Variants of a minibinder against Carnobacterium PTS subunit IIA

The binder covered a mostly helical surface of the PTS lactose/cellobiose transporter subunit IIA from Carnobacterium. Most of the site ran along one target helix, where small and branched hydrophobic side chains lay among charged and polar ones, and the rest extended onto a neighbouring helix. The binder, a 67-residue miniprotein, faced this surface with its first and second helices. All structures and outcomes were computed rather than measured, with each effect judged by comparing predicted interfaces.

Target sequence: MNDEMNQVAMQIILHAGNARQVIFEVFDEIGDEHFDHAKELLKEAKKEIVLAHKAQTETIQAEASGIHHDFSLLFAHAQDTLMTISSEWNIANKMVSLVEKLTKK

Starting binder sequence: SSERAIRIIAFVRRQLGFINWEDEFDRDFAKDLLTILSKLQANTSGAEDLAKIEALKAYIRRKLAEQ

Co-folded model of the target and the binder:
């Protein structure tokens, strides 16, 4: 049944979405030159990304052990969403450092 | 079997491109990737796939040890 895969997928999407919301706040703080708070928000967003990764990892470990899951389009979407938001986190992290350097000269 | 190994190897390779090896949470995720590869190794019989799995495990172990 895809119900288990769909439940995991929804869990991943939830945590990835929570992270993205915080990541957008990071950019607001960069614009206001609140770099210490931006860094704190990055840590908060990372915790959500870690929770999404943990949900994904359990499913992939089961597949690696030989457990078969039927294809779930929602799970495939969740994996892509997590990678997208992980990339946004990496960019935001680099942006904090870049803007801080440029504005604190 | 072979398709499972190909998909999981590709998944691990993709994840490794985003690991910040100095970050505690990313290092924990890399350890999870080792667990995934060990489980896959136990359920894989193709010599080429086994070699790829071992190479990935060796890479991750080396990166984790470099701290």
């Amino acid at each position: 049944m895809n119900d288990e895969m769909n439940q995991v997928a929804m869990q991943i999407i939830l945590h990835a979405g929570n992270a993205r919301q915080v990541i957008f706040e990071v950019f607001d703080e960069i614009g206001d030159e609140h770099f210490d708070h931006a860094k704190e928000l990055l840590k908060e967003a990372k915790k959500e990304i870690v929770l999404a990764h943990k949900a994904q990892t359990e499913t992939i470990q089961a597949e690696a052990s030989g457990i078969h899951h039927d294809f779930s389009l929602l799970f495939a979407h969740a994996q892509d969403t997590l990678m997208t938001i992980s990339s946004e986190w990496n960019i935001a992290n680099k942006m904090v450092s870049l803007v801080e350097k440029l504005t604190k000269k | 079997s072979s398709e499972r190994a190909i998909r999981i190897i590709a998944f691990v390779r993709r994840q490794l491109g985003f690991i910040n090896w100095e970050d505690e949470f990313d290092r924990d995720f890399a350890k999870d990737l080792l667990t995934i590869l060990s489980k896959l190794q136990a359920n894989t019989s193709g010599a080429e796939d086994l070699a790829k799995i071992e190479a990935l495990k060796a890479y991750i172990r080396r990166k984790l040890a470099e701290q």

In the starting model, the binder's first helix placed Arg4, Arg7 and Ile8 around target Glu63, Phe11 against target Gln56 and Ile60, and Phe18 on the neighbouring target helix. Its second helix ran from a salt bridge between Asp26 and target Lys46 to a hydrogen bond between Asn43 and the backbone of target Ala64. Each mutant was made from, and compared with, the best design up to that point, called the parent.

The first mutant combined F11Y, F29M and I36Q, and its predicted binding was far weaker. In the parent, binder Phe11 had rested on target Gln56 and Ile60, Phe29 on target His53, and Ile36 on target Ile60 and Gln61. The mutant could not be placed reliably, so its contacts were unknown. Adding polar groups to side chains that covered Ile60 may have spoiled a hydrophobic patch, but no single mutation could be blamed.

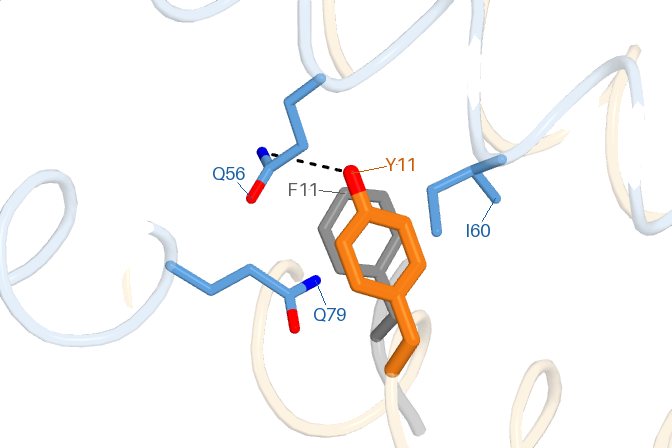
F11Y is shown with target Gln56, Ile60 and Gln79, with the old side chain in gray, the new one in orange and target residues in blue. Only one of the repeated predictions is pictured each time, with dashes for its possible hydrogen bonds; only those that persist from model to model count as bonds in the text.

Together, F11V, D23P and K39L were predicted to be severely damaging. Valine was much smaller than the ring that had reached target Gln56 and Ile60. Binder Asp23, in the loop between the helices, had only grazed target Lys46, while Lys39 in the second helix had lain against target Ala64. No dependable binding arrangement emerged. Lost packing at position 11 and a loop constrained by proline were both plausible causes.

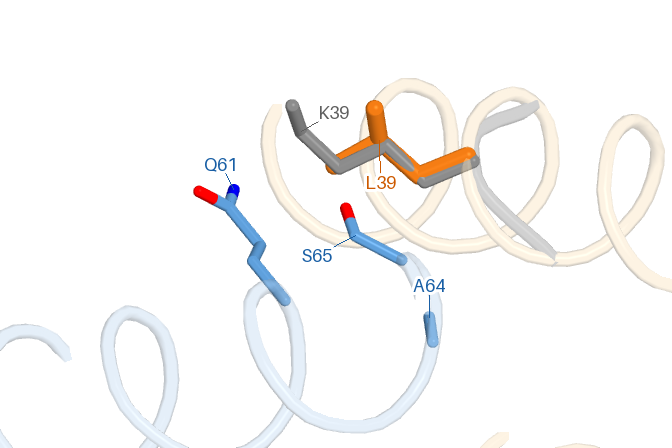
K39L is laid onto the parent's pose, beside target Gln61, Ala64 and Ser65.

With R4H alone, predicted binding was weaker. Binder Arg4, near the start of the first helix, had leaned against target Glu63. The histidine touched both Glu63 and target His68 and formed hydrogen bonds with them, so the contacts did not explain the loss. One possibility was that a positive charge beside the glutamate mattered more than hydrogen bonds from a mostly neutral ring.

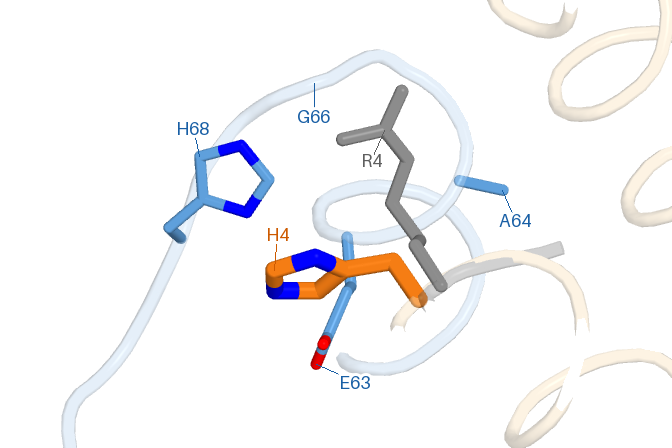
R4H is shown with target Glu63, Ala64, Gly66 and His68.

The mutant carrying Q15Y, D32Y and T35Q had much weaker predicted binding. In the parent, Gln15 in the first helix had brushed target His53 and Met83. In the second helix, Asp32 had sat against target Thr57, and Thr35 had just reached target Gln61. All the replacements were larger and might have crowded the interface, although the mutant's placement was too uncertain to show this.

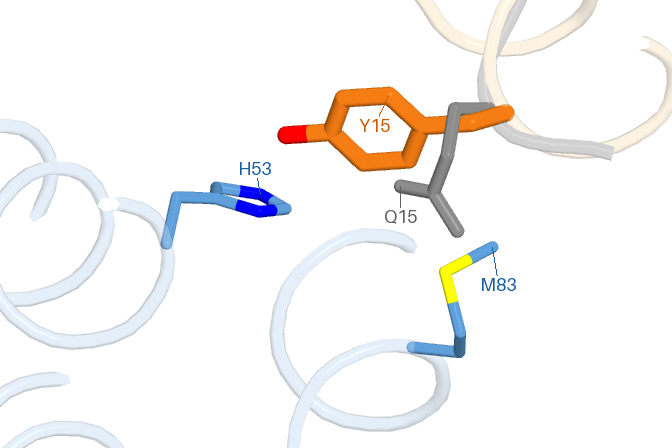
Q15Y is laid onto the parent's pose, near target His53 and Met83.

Combining I8K, F18Y and K39S was predicted to be highly damaging. Binder Ile8 had contacted target Glu63 and Ala64, Lys39 had also met Ala64, and Phe18 had covered target Met83 and Ser87. The model gave no trustworthy complex. A charge at position 8 and a short serine at 39 could have removed nonpolar cover from Ala64, but their effects could not be separated from that of the added hydroxyl at 18.

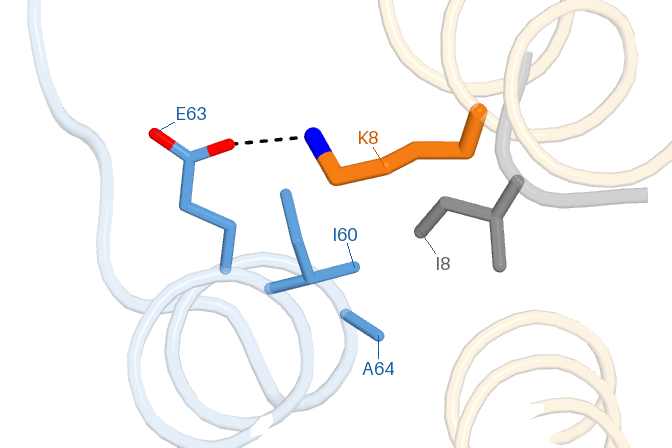
I8K is shown with target Ile60, Glu63 and Ala64.

For F11T, D23W and K39M, predicted binding was again far weaker. These mutations shrank the binder side chain facing target Gln56 and Ile60, put a bulky ring in the loop near target Lys46, and removed the charge beside target Ala64. The binder's position was left unresolved. Loss of Phe11 was a reasonable suspect, since it recurred in poorly ranked mutants, though always alongside other mutations so far.

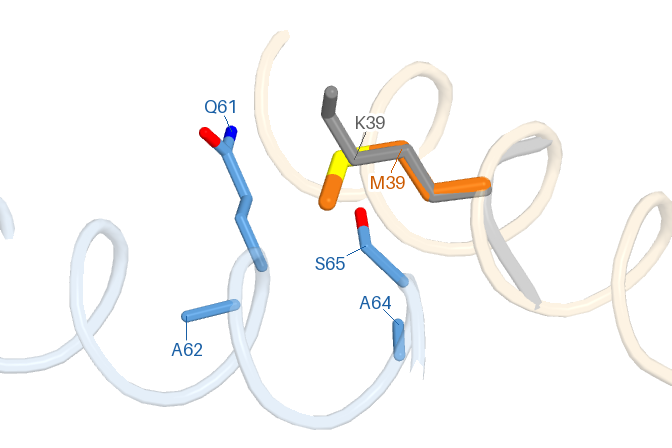
K39M is laid onto the parent's pose, with target Gln61, Ala62, Ala64 and Ser65.

D23Y on its own was predicted to be tolerated, with about the same result as the parent. Where the binder's aspartate had made only glancing contact with target Lys46, the tyrosine lay against target Trp89 and hydrogen-bonded to target Asn93. The loop could therefore accommodate an aromatic residue, but the new contacts brought no clear benefit, and the mutation was not kept.

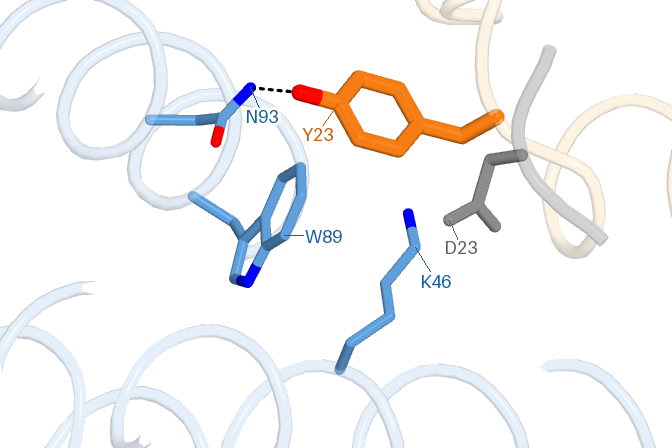
D23Y is shown with target Lys46, Trp89 and Asn93.

L40K made predicted binding weaker. Leu40, in the binder's second helix, had scarcely reached target Ala64. The lysine made fuller contact with it, while elsewhere binder Arg4 lost its packing against target Glu63. That loss may have outweighed the local gain, or a charge may have suited the alanine's surroundings poorly. The starting design remained the parent.

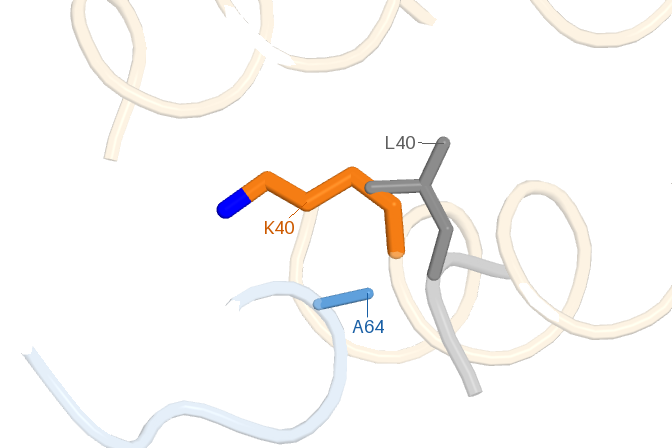
L40K is shown beside target Ala64.

F18N was predicted to be advantageous. At the end of the binder's first helix, the phenylalanine had rested on target Met83 and Ser87. Asparagine gave up the serine contact but stayed against Met83 and added a hydrogen bond to its backbone. This suggested that a compact amide able to pair with the main chain suited this fairly polar edge better than a large ring. The mutant became the parent.

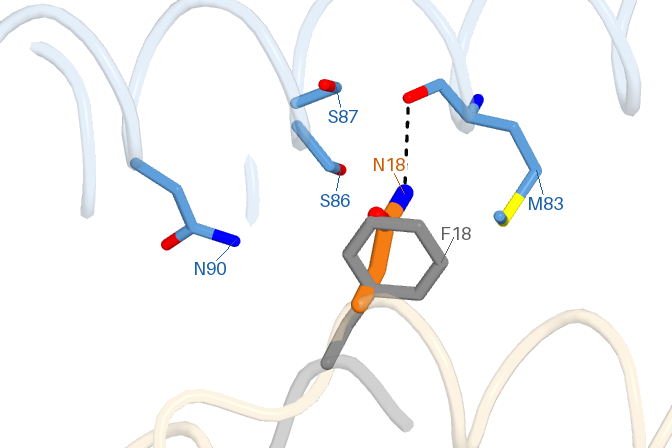
F18N is shown with target Met83, Ser86, Ser87 and Asn90.

Adding F11N, I36N and L40I to this parent left predicted binding far weaker. Binder Phe11 and Ile36 had both covered target Ile60, and Leu40 had by now settled against target Ala64. The mutant yielded no reliable docked structure. Small polar side chains were probably poor partners for Ile60, although the branched isoleucine at position 40 could also have contributed.

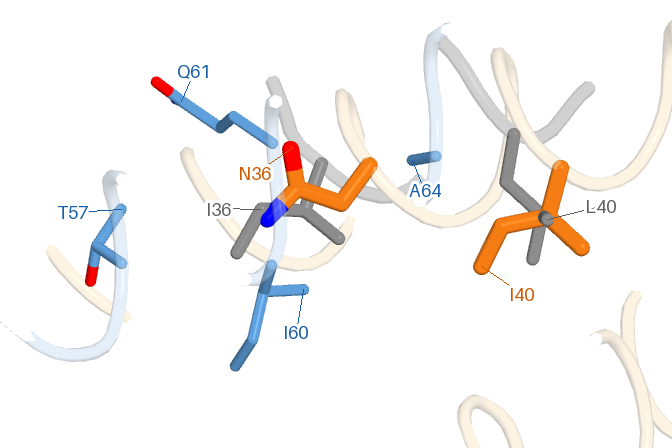
I36N and L40I are shown with target Thr57, Ile60, Gln61 and Ala64.

With F29Y, predicted binding was stronger. The ring, in the binder's second helix, stayed against target His53, and its new hydroxyl formed a hydrogen bond with target Gln56. The likely benefit was a polar interaction added without sacrificing the existing packing. F29Y was carried forward together with F18N.

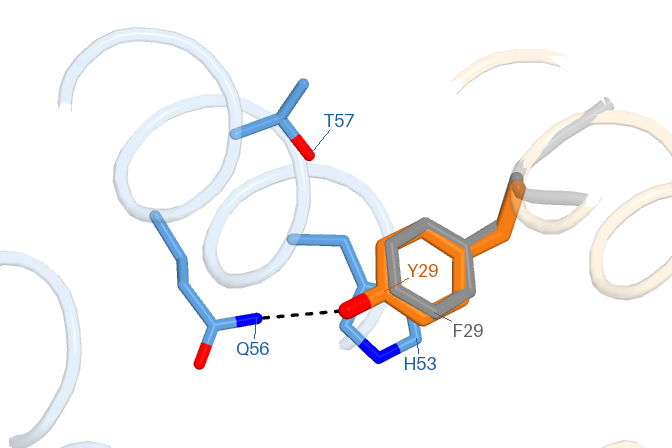
F29Y is shown with target His53, Gln56 and Thr57.

I6V left predicted binding essentially unchanged. Neither isoleucine nor valine at this position in the first helix made a lasting contact with the target, which probably explained why losing a methyl group mattered little. Nearby, binder Ile8 gained contact with target Ile60, without an evident advantage. The parent was retained.

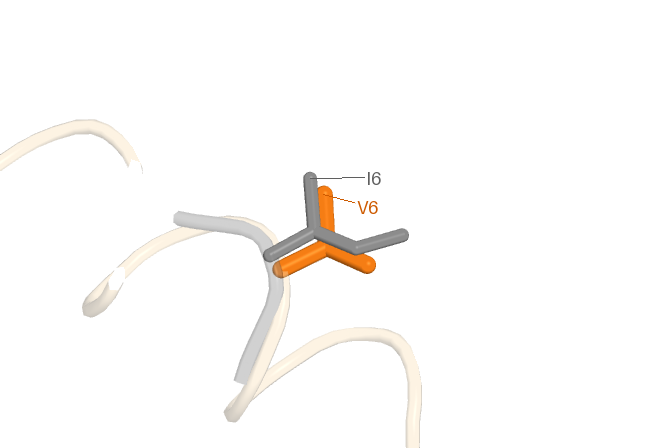
I6V is shown on the binder, with no target residue close enough to be drawn.

The single mutation F11I was predicted to be damaging. In this parent, binder Phe11 had fitted against target Gln56, Ile60 and Gln79, whereas isoleucine only skimmed the latter two. New contacts appeared between binder Ile8 and target Ile60, binder Gln15 and target Met83, and binder Ile36 and target Thr57, but they did not compensate. With position 11 isolated, the result suggested that hydrophobicity alone was insufficient and that the ring's reach or shape mattered.

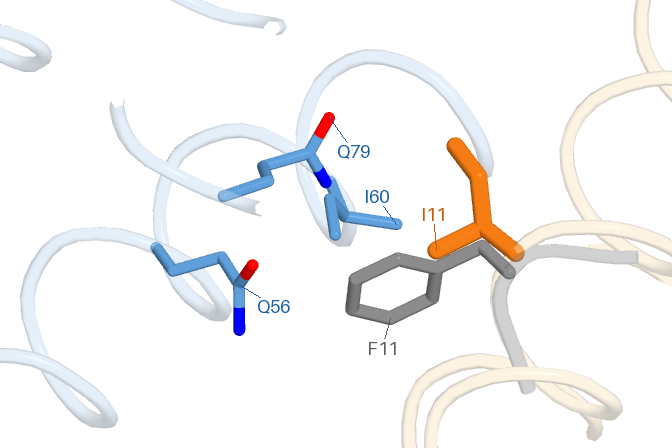
F11I is shown with target Gln56, Ile60 and Gln79.

F25D, R27Q and Y29H, all in the binder's second helix, together gave stronger predicted binding. Asp25 kept the phenylalanine's contacts with target Lys46 and Val50, and position 27 had no persistent target contact before or after. His29 remained against target His53 but lacked the tyrosine's hydrogen bond to Gln56. Elsewhere, binder Asp32 gained a salt bridge with target Lys54, Ile8 reached target Ile60, and Ile36 reached target Thr57, while Phe11 lost contact with target Gln79.

Adding an aspartate and removing an arginine made this stretch more negative, which may have suited the target's Lys46 and Lys54. Smaller side chains may also have let the helix settle differently. None of the mutations was tested alone, so the credit belonged to the set, and this mutant became the parent.

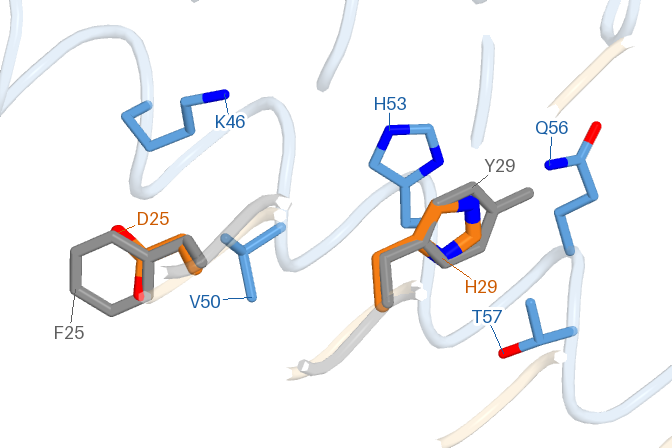
F25D and Y29H are shown with target Lys46, Val50, His53, Gln56 and Thr57.

R7K was predicted to be tolerated, with no appreciable change. Lysine in the binder's first helix preserved the salt bridge that arginine had made with target Glu63, suggesting that either positive side chain could serve. The parent kept Arg7.

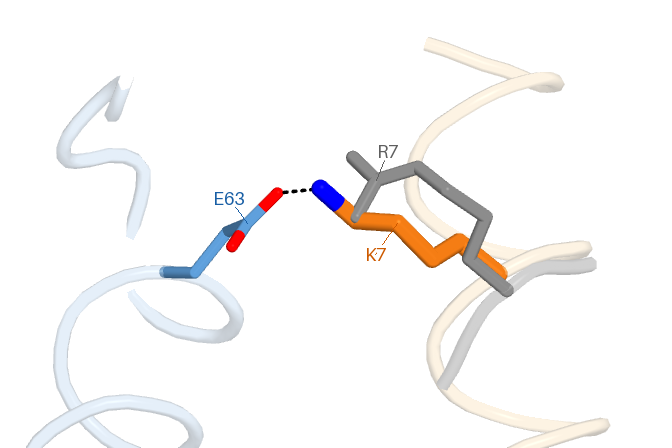
R7K is shown beside target Glu63.

After T35L, predicted binding was about the same as the parent's. The threonine in the binder's second helix had made marginal contact with target Gln61, and the longer leucine lay more fully against it. Nonpolar contact with this polar side chain apparently added little, and the mutation was not carried forward.

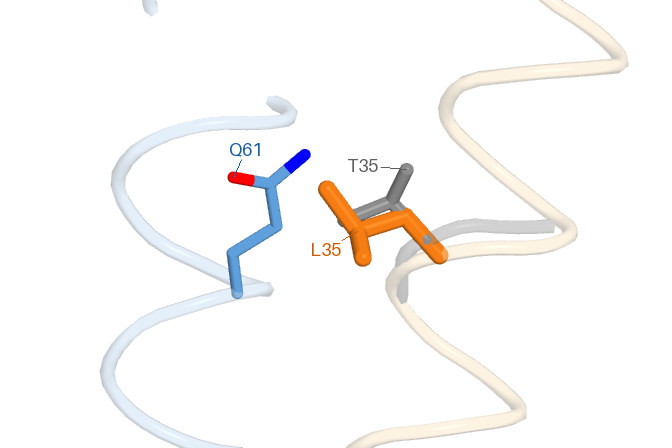
T35L is shown beside target Gln61.

The best design overall carried F18N, F25D, R27Q and F29H relative to the start, with position 29 having passed through tyrosine. Its predicted binding was far stronger than that of the starting design, and its interface was modelled with confidence.

Final binder sequence: SSERAIRIIAFVRRQLGNINWEDEDDQDHAKDLLTILSKLQANTSGAEDLAKIEALKAYIRRKLAEQ

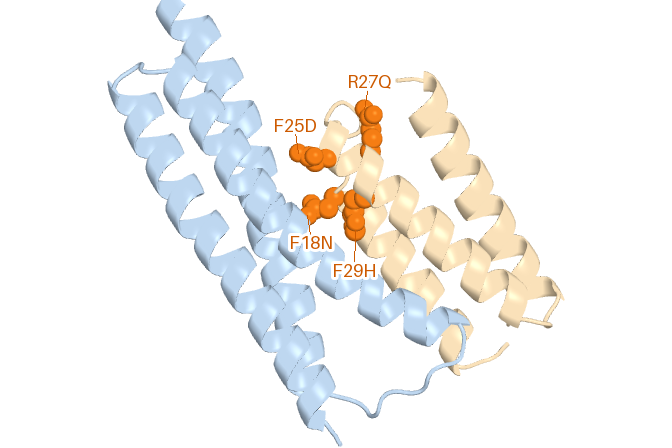
The whole final complex is shown with the target in pale blue, the binder in pale orange and the side chains that differ from the start as orange spheres.

Taken together, the predictions favored a hydrophobic centre around target Ile60, supplied by binder Ile8, Phe11 and Ile36. The evidence was clearest for phenylalanine at 11, since every mutant that replaced it fared worse, including the single change to isoleucine. Positions 8 and 36 were changed only in combinations. Near target Glu63 and Ala64, the predictions favored arginine over histidine at binder position 4, a positive side chain at 7 and leucine over lysine at 40, with Lys39 and Asn43 maintaining contact with Ala64.

Toward the other end of the site, the models favored smaller polar residues. Binder Asn18 hydrogen-bonded to the backbone of target Met83 and, through its own backbone, to target Asn90. An acidic stretch faced the target's lysines, with binder Asp23 and Asp26 forming salt bridges to Lys46, Asp25 lying against it, and Asp32 pairing with Lys54. Against target His53, tyrosine at binder position 29 did better than phenylalanine, and histidine served within the best combination. Extra contact from larger residues at 23 or 35 brought no clear gain. The predictions argued most against shrinking Phe11, and against combinations that put polar side chains around target Ile60 or added bulk at binder positions 15, 32 and 35 together.